The target is the DNA-binding transcriptional regulator ChbR from Enterobacterales: MMTTEISTAREQQLFNGKNFHVVIYNKTESVSGLHQHDYYEFTVVLTGRYYQEINGKRVLLERGDFVFIPMGSHHQSFYEFGATRILNVGISRRFFEKHYLPLLPFGLVASQVYAVQSAFLGYVESVIASLNFRETEFDEFIELVSFYVINRLRHYREEPVADVTPQWLKIPWKPCMIS

The starting design is a 77-residue minibinder: MEILTLDEAVETLDEFHKILENMSPEEVEEWLEENGYEVEVDDEDEDVLVFRIDVGNYRVNIIFLKGKLFEFAIQGQ

The predicted pose of the binder on its target:
Amino acid sequence: MMTTEISTAREQQLFNGKNFHVVIYNKTESVSGLHQHDYYEFTVVLTGRYYQEINGKRVLLERGDFVFIPMGSHHQSFYEFGATRILNVGISRRFFEKHYLPLLPFGLVASQVYAVQSAFLGYVESVIASLNFRETEFDEFIELVSFYVINRLRHYREEPVADVTPQWLKIPWKPCMIS
Amino acid sequence: MEILTLDEAVETLDEFHKILENMSPEEVEEWLEENGYEVEVDDEDEDVLVFRIDVGNYRVNIIFLKGKLFEFAIQGQ
Repeated sequence: MMTTEISTAREQQLFNGKNFHVVIYNKTESVSGLHQHDYYEFTVVLTGRYYQEINGKRVLLERGDFVFIPMGSHHQSFYEFGATRILNVGISRRFFEKHYLPLLPFGLVASQVYAVQSAFLGYVESVIASLNFRETEFDEFIELVSFYVINRLRHYREEPVADVTPQWLKIPWKPCMIS
Repeated sequence: MEILTLDEAVETLDEFHKILENMSPEEVEEWLEENGYEVEVDDEDEDVLVFRIDVGNYRVNIIFLKGKLFEFAIQGQ
């Protein structure tokens, strides 16, 4: 059997003993590698839009949208629309399962798109631009943000997503395969 | 230790990404050291290499997957 090996990002190495793994960047047109991870993750779009493929399903994410990505999910990002800013937060398995998992309904779908409230985005953007964090304050801010985002999963009602890729989104990059 | 807003740290990392994206991990490590960063190396996994540096009041993890620059992660100190 020939299977393409997918890179696995591991909490033990990436988190360096912390509960959160935070990636925030202004992306130009690019394609991330296809990967999975042994921790929980969410991605919030702060500016712009991009396409993410999660477990084979491609979804469009725009400002204020987020996805929740459980451990073991395979995903890849396609930044095809110019500059995009995201807030990506990995949450350690231990922390998530202790504090967040008990709050969640069964049957969450990794490719479901959710939204945060616009006032929350304003708060996050203001903090990013203005606050100097001391000691544990960065971690506390991330914990506050993650709690808000996880709680959106509890209260959000799903709406049907159009099952078509718009013509201006056609033809994604082919995933990079291990040779 | 310089105290930065998160946005200032992100701007720094955006510049690093532009400079470093086509370098080998060895070239990245050398560039960082030449530019005053003390690099801690974590190479426990054969597919994942992490360089850890301080950018002001933040700890930054520079992650390579299979030798290619993948992302920068930010942690408080």

The site includes a target strand around H21–N26, a hydrophobic patch of I128, F133 and F138, and a polar flank around R10, Q13 and N16. The binder meets it with its first helix, four strands and adjoining loops. All structures and binding outcomes here are computed, and none is measured.

## Round 1: L6K

Q: Would leaving out L6K mean missing a better predicted binder?

A: No, predicted binding falls sharply, so L6 stays. From the binder's first helix, it rests against target I128, F133 and F138. With lysine there is no reliable pose, probably because burying a charge in this hydrophobic patch is costly.

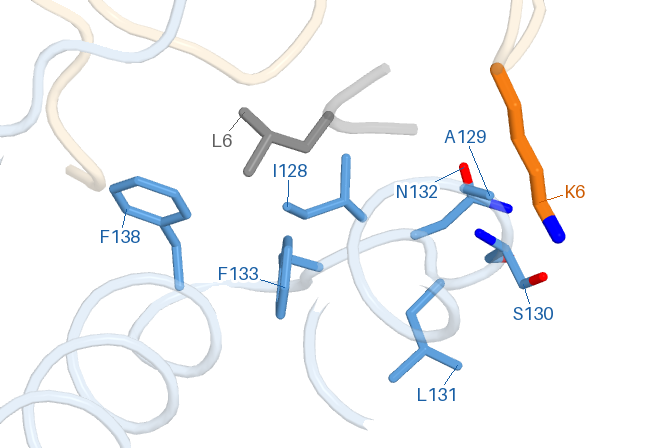
L6K laid onto the earlier pose, with the old side chain gray, the new one orange, and target residues including I128, F133 and F138 blue. In every panel, a dashed line is a polar contact in that particular model; the text goes by what most predictions agree on, which may be fewer bonds.

## Round 2: I74E

Q: Does I74E retain, exceed or fall short of the running best's predicted binding?

A: It falls far short and is dropped. I74, on the binder's fourth strand, pairs backbones with target V22 and contacts target F138. Glutamate keeps the pairing and adds a hydrogen bond to the target I24 backbone, but loses F138. The new bond apparently cannot pay for a charge in nonpolar surroundings.

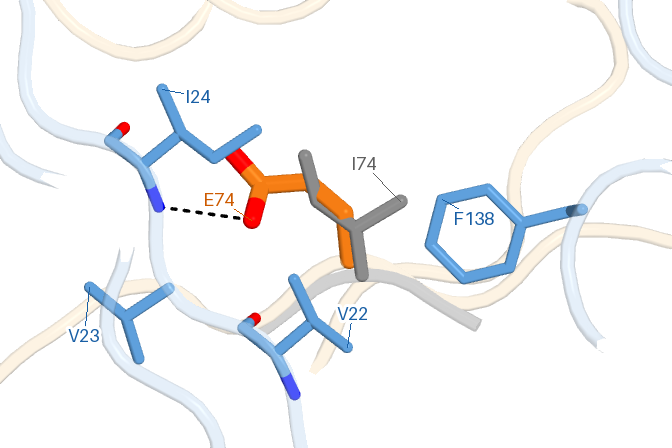
I74E beside target V22, I24 and F138.

## Round 3: I3F

Q: Is I3F expected to keep, gain or lose binding?

A: It is expected to lose binding, so I3 stays. This binder loop residue lies against target N132, whereas phenylalanine meets target R134 instead. The larger ring may not fit where isoleucine sits.

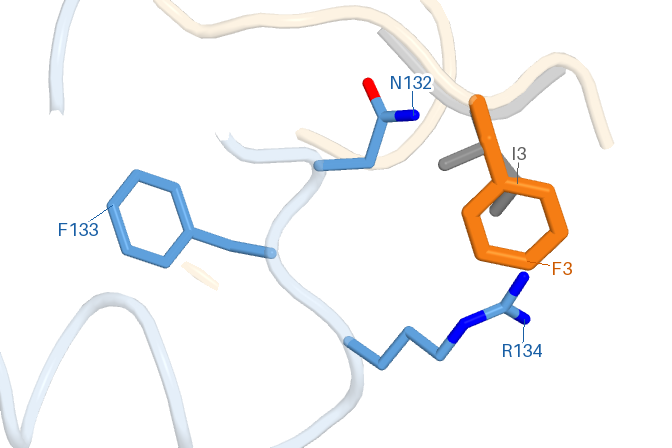
I3F beside target N132, F133 and R134.

## Round 4: L6M, V10K, N57L

Q: True or false: relative to the running best, L6M, V10K and N57L together favor predicted binding.

A: False; they strongly disfavor it and are dropped. Binder L6 contacts the hydrophobic patch, V10 on the same helix touches target I24, and loop residue N57 hydrogen-bonds to the target F133 backbone. The variant cannot be placed reliably. A charge beside target I24 is a plausible cause, but no mutation is isolated.

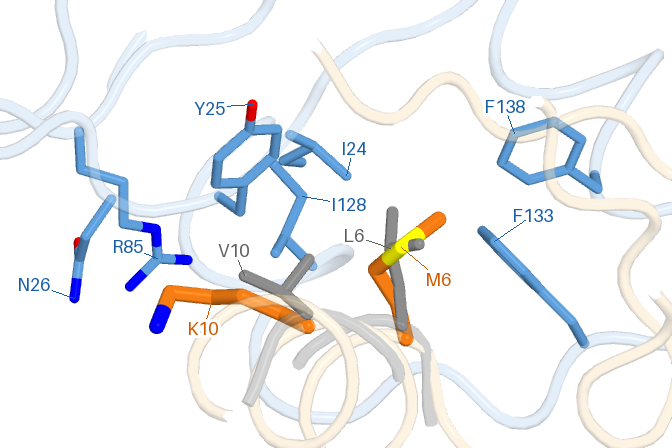
L6M and V10K with target I24, I128, F133 and F138.

## Round 5: D14L, V48D, R52N

Q: Would D14L, V48D and R52N disrupt predicted binding?

A: Yes, severely, and none is kept. On the binder's helix, L14 still touches target N26 but loses aspartate's hydrogen bond. On the second strand, positions 48 and 52 lose their hydrogen bonds to target Q13, and binder D42 lets go of it too. The combined loss of polar contacts probably explains the decline.

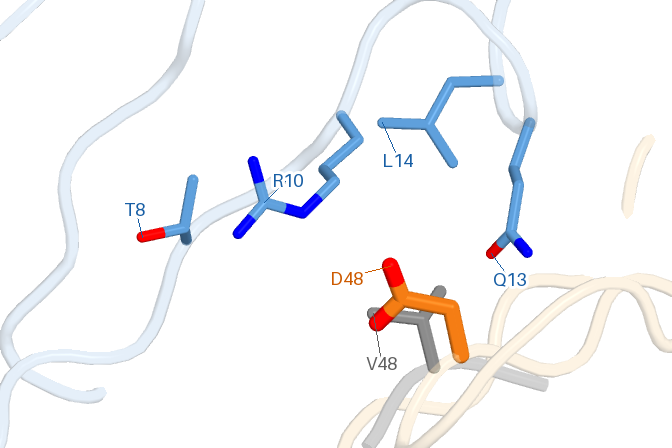
V48D near target R10, Q13 and L14.

## Round 6: I3V, D7K, E44N, V50F

Q: Would passing over I3V, D7K, E44N and V50F mean missing a better predicted binder?

A: No, predicted binding declines, and the set is dropped. Binder D7 forms a salt bridge with target R85 and a backbone hydrogen bond with target I128, and lysine loses both. The other three positions end up without stable target contacts, and the pose shifts. Repulsion from R85 may contribute, though its share is unknown.

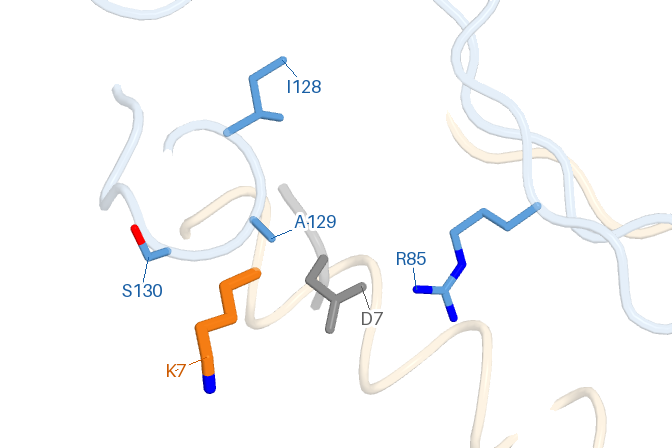
D7K with target R85, I128 and A129.

## Round 7: D45G

Q: Does D45G retain, exceed or fall short of the running best's modelled binding?

A: It roughly retains it, and D45 stays. Glycine removes a salt bridge between a binder loop and target R10, and only grazes target Q13. That bridge seems to contribute little, as is common for charge pairs in flexible loops.

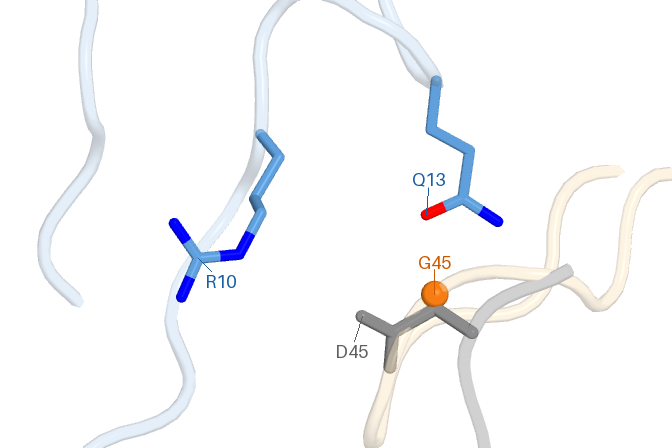
D45G near target R10 and Q13.

## Round 8: Q75R

Q: Should Q75R be expected to keep, gain or lose binding?

A: It is predicted to gain, and becomes the running best. On the binder's fourth strand, glutamine touches target K18 and hydrogen-bonds to the target F15 backbone. Arginine gives up that bond but keeps K18, reaches target F138 and forms a salt bridge with target D139. Its length and charge plausibly help, as may new contacts from binder T5 and L6 to target L131.

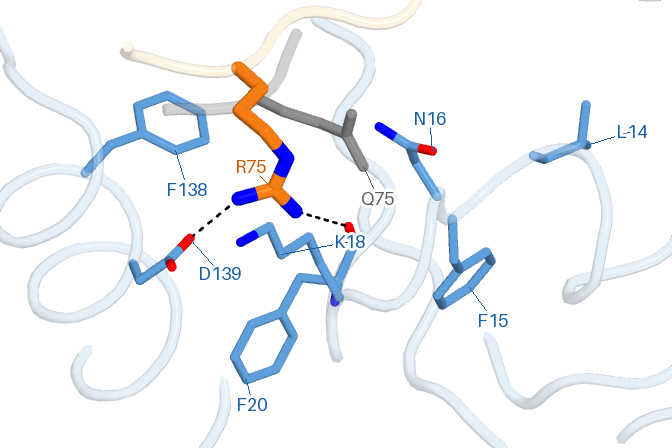
Q75R with target F15, K18, F138 and D139.

## Round 9: D7E, D14N, G76A

Q: True or false: D7E, D14N and G76A improve on the running best's predicted binding.

A: True, and all three are carried forward. Binder E7 preserves aspartate's contacts, including the bridge to target R85, while N14 keeps one of two hydrogen bonds to target N26. On the fourth strand, A76 settles against target F133 and F138, which glycine only skims. The binder's helix also gains contacts with target Y25 and T28. Closer packing may explain the gain, but the credit belongs to the set.

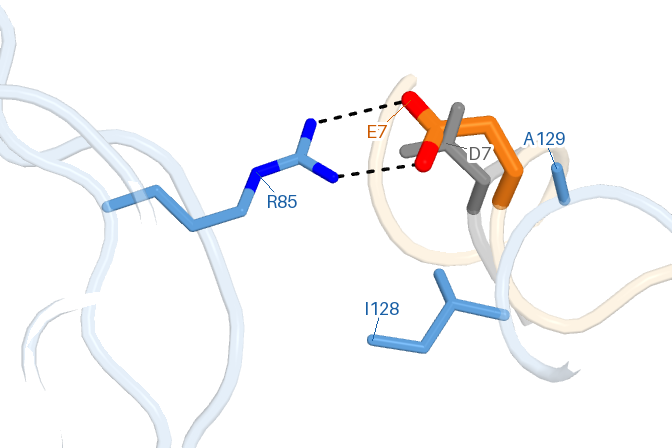
D7E beside target R85, I128 and A129.

## Round 10: N61D

Q: Would N61D disrupt modelled binding?

A: No, it looks undisturbed, and the running best is unchanged. This position on the binder's third strand trades a hydrogen bond to the target L14 backbone for one to target N16, apparently an even exchange.

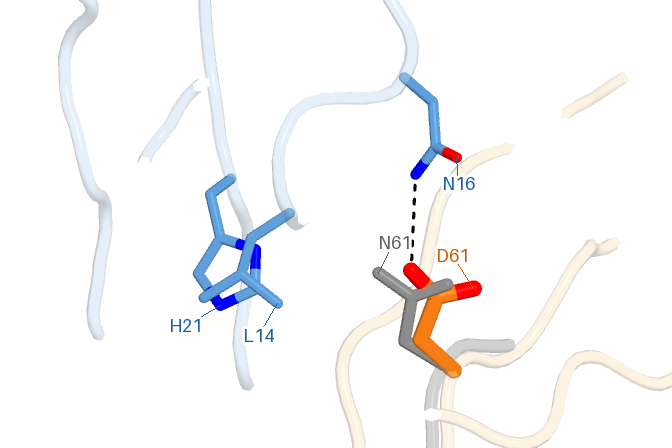
N61D near target L14, N16 and H21.

## Round 11: N14Y, H17R, A76M

Q: Would omitting N14Y, H17R and A76M mean missing a better predicted binder?

A: No, predicted binding is far weaker, and none is kept. Binder Y14 loses the hydrogen bond to target N26. Further along the helix, R17 gives up histidine's contacts with target Y25 and T28 and brings positive charge close to target K27. Binder M76 keeps target F138 but loses F133. Both bulk and repulsion could contribute.

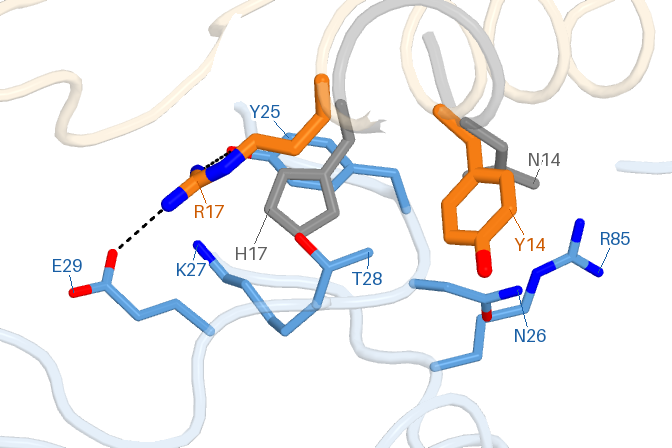
H17R and N14Y with target Y25, N26, K27 and T28.

## Round 12: H17D

Q: Does H17D match, exceed or fall short of the running best's computed binding?

A: It about matches it, so H17 stays. Like histidine, aspartate touches target Y25 and hydrogen-bonds to target T28. Preserving these contacts seems to matter more than having a ring.

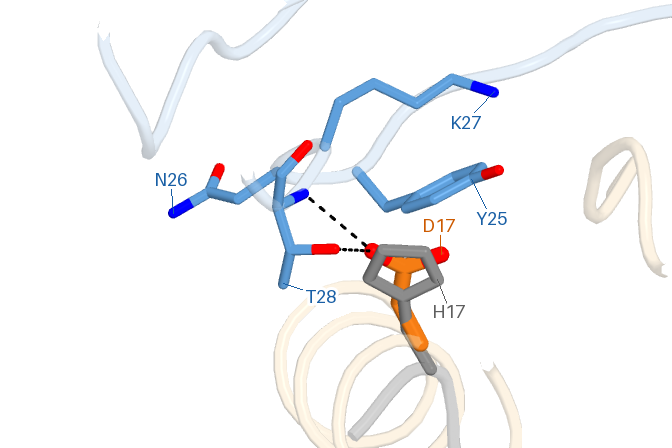
H17D beside target Y25, K27 and T28.

## Round 13: Y58D

Q: Is Y58D predicted to keep, gain or lose binding?

A: It is predicted to lose a great deal, and is dropped. Y58, on the binder's third strand, only brushes target L131 and F133, so losing those contacts hardly explains the size of the fall. Binder T5 and E7 also lose packing, suggesting that the ring supports the neighboring structure in a way a small, charged residue cannot.

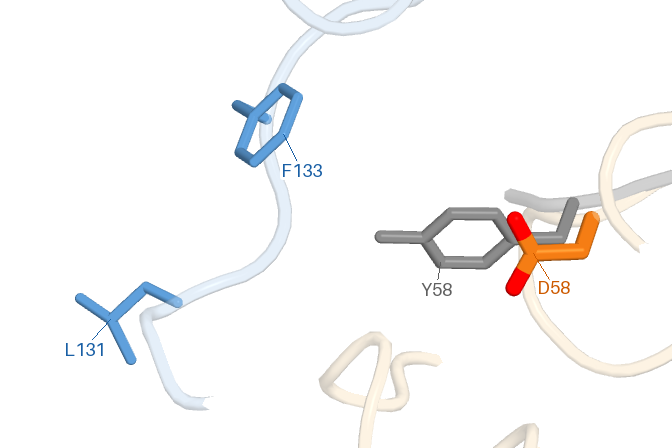
Y58D near target L131 and F133.

## Round 14: V10I, R52K, N61D, E71Y

Q: True or false: relative to the running best, V10I, R52K, N61D and E71Y favor predicted binding.

A: True, and all four enter the running best. Binder I10 keeps target I24 and Y25 and also reaches R85. Binder K52 and D61 leave the backbones of target Q13 and L14 to hydrogen-bond with N16. On the fourth strand, Y71 keeps target V23 and exchanges Y25 for packing and a hydrogen bond with target H21. N61D alone is neutral, so the gain probably needs at least one of the others.

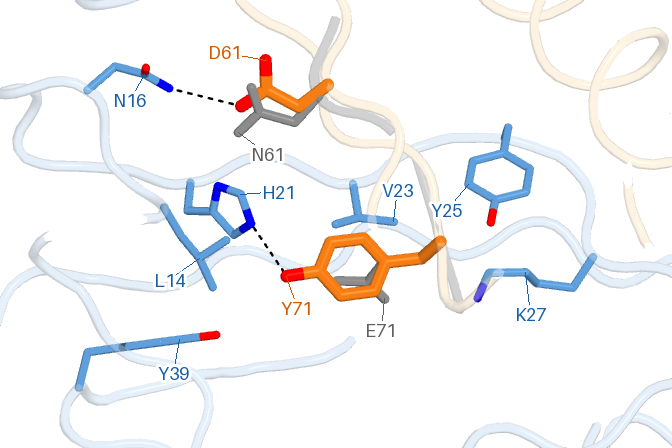
E71Y and N61D with target N16, H21, V23 and Y25.

## Round 15: K66R

Q: Would K66R disrupt predicted binding?

A: No, it is about the same, and K66 stays. In this binder loop, arginine keeps lysine's hydrogen bond to the target E5 backbone, adding a salt bridge to E5 and a hydrogen bond to target S7. These contacts may do little more than replace interactions with water.

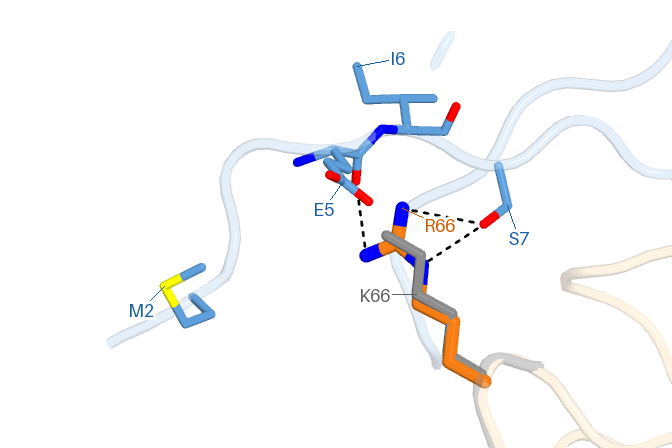
K66R beside target E5 and S7.

## Round 16: D47L, A73Y, I74M

Q: Would skipping D47L, A73Y and I74M mean missing a better predicted binder?

A: No, predicted binding drops steeply, and the set is discarded. Binder loop residue D47 hydrogen-bonds to target S7, while A73 lightly touches the target strand and I74 pairs with its V22. The variant has no dependable pose. Larger side chains may crowd the paired strands, and leucine cannot replace aspartate's hydrogen bond, but these effects are not separated.

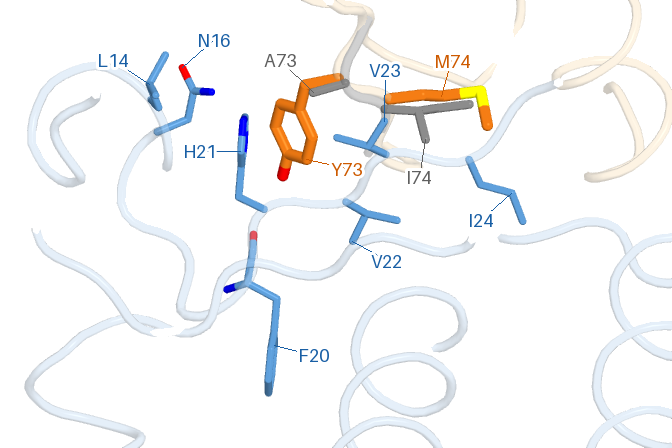
A73Y and I74M laid onto the earlier pose, beside target H21, V22, V23 and I24.

## The overall best

The best design comes from round 14 and carries D7E, V10I, D14N, R52K, N61D, E71Y, Q75R and G76A. Its interface is modelled with confidence, and its predicted binding is far better than the starting design's.

Its sequence is: MEILTLEEAIETLNEFHKILENMSPEEVEEWLEENGYEVEVDDEDEDVLVFKIDVGNYRVDIIFLKGKLFYFAIRAQ

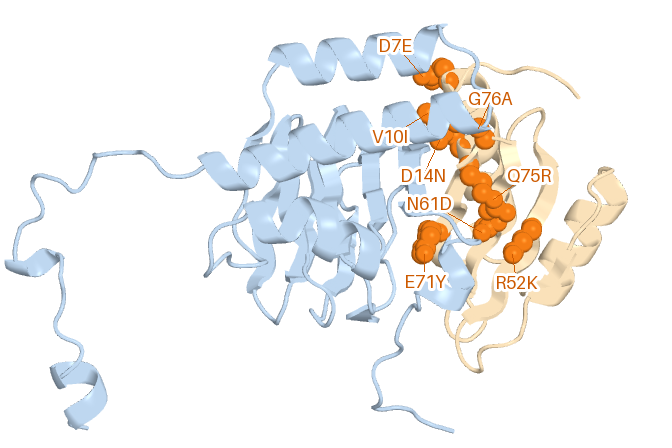
The final complex, with the target pale blue, the binder pale orange, and side chains that differ from the start as orange spheres.

## What ChbR wants from a binder

The predictions favor nonpolar cover for the target's I128, F133 and F138 patch, supplied by binder L6, a small A76 and an aromatic Y58. Along the target strand, they favor hydrophobic residues at binder positions 10 and 74, with the backbone of 74 paired to target V22. Binder Y71, against target H21 and V23, belongs to an improving set.

Around this core, the favored designs have an acid at binder position 7 facing target R85, compact hydrogen-bonding residues at 14 and 17 facing target N26 and T28, and polar partners at 52 and 61 for target N16. Arginine is preferred to glutamine at binder position 75, although in the final model it lies against target N16 without the earlier salt bridge.

The predictions argue against charges at binder positions 6, 58 and 74 and phenylalanine at 3. With less certainty, because the mutations come in groups, they also disfavor positive charge at 7, 10 and 17, extra bulk at 73 and 76, and stripping contacts from target Q13. Removing or adding a loop salt bridge at binder position 45 or 66 makes little difference to predicted binding.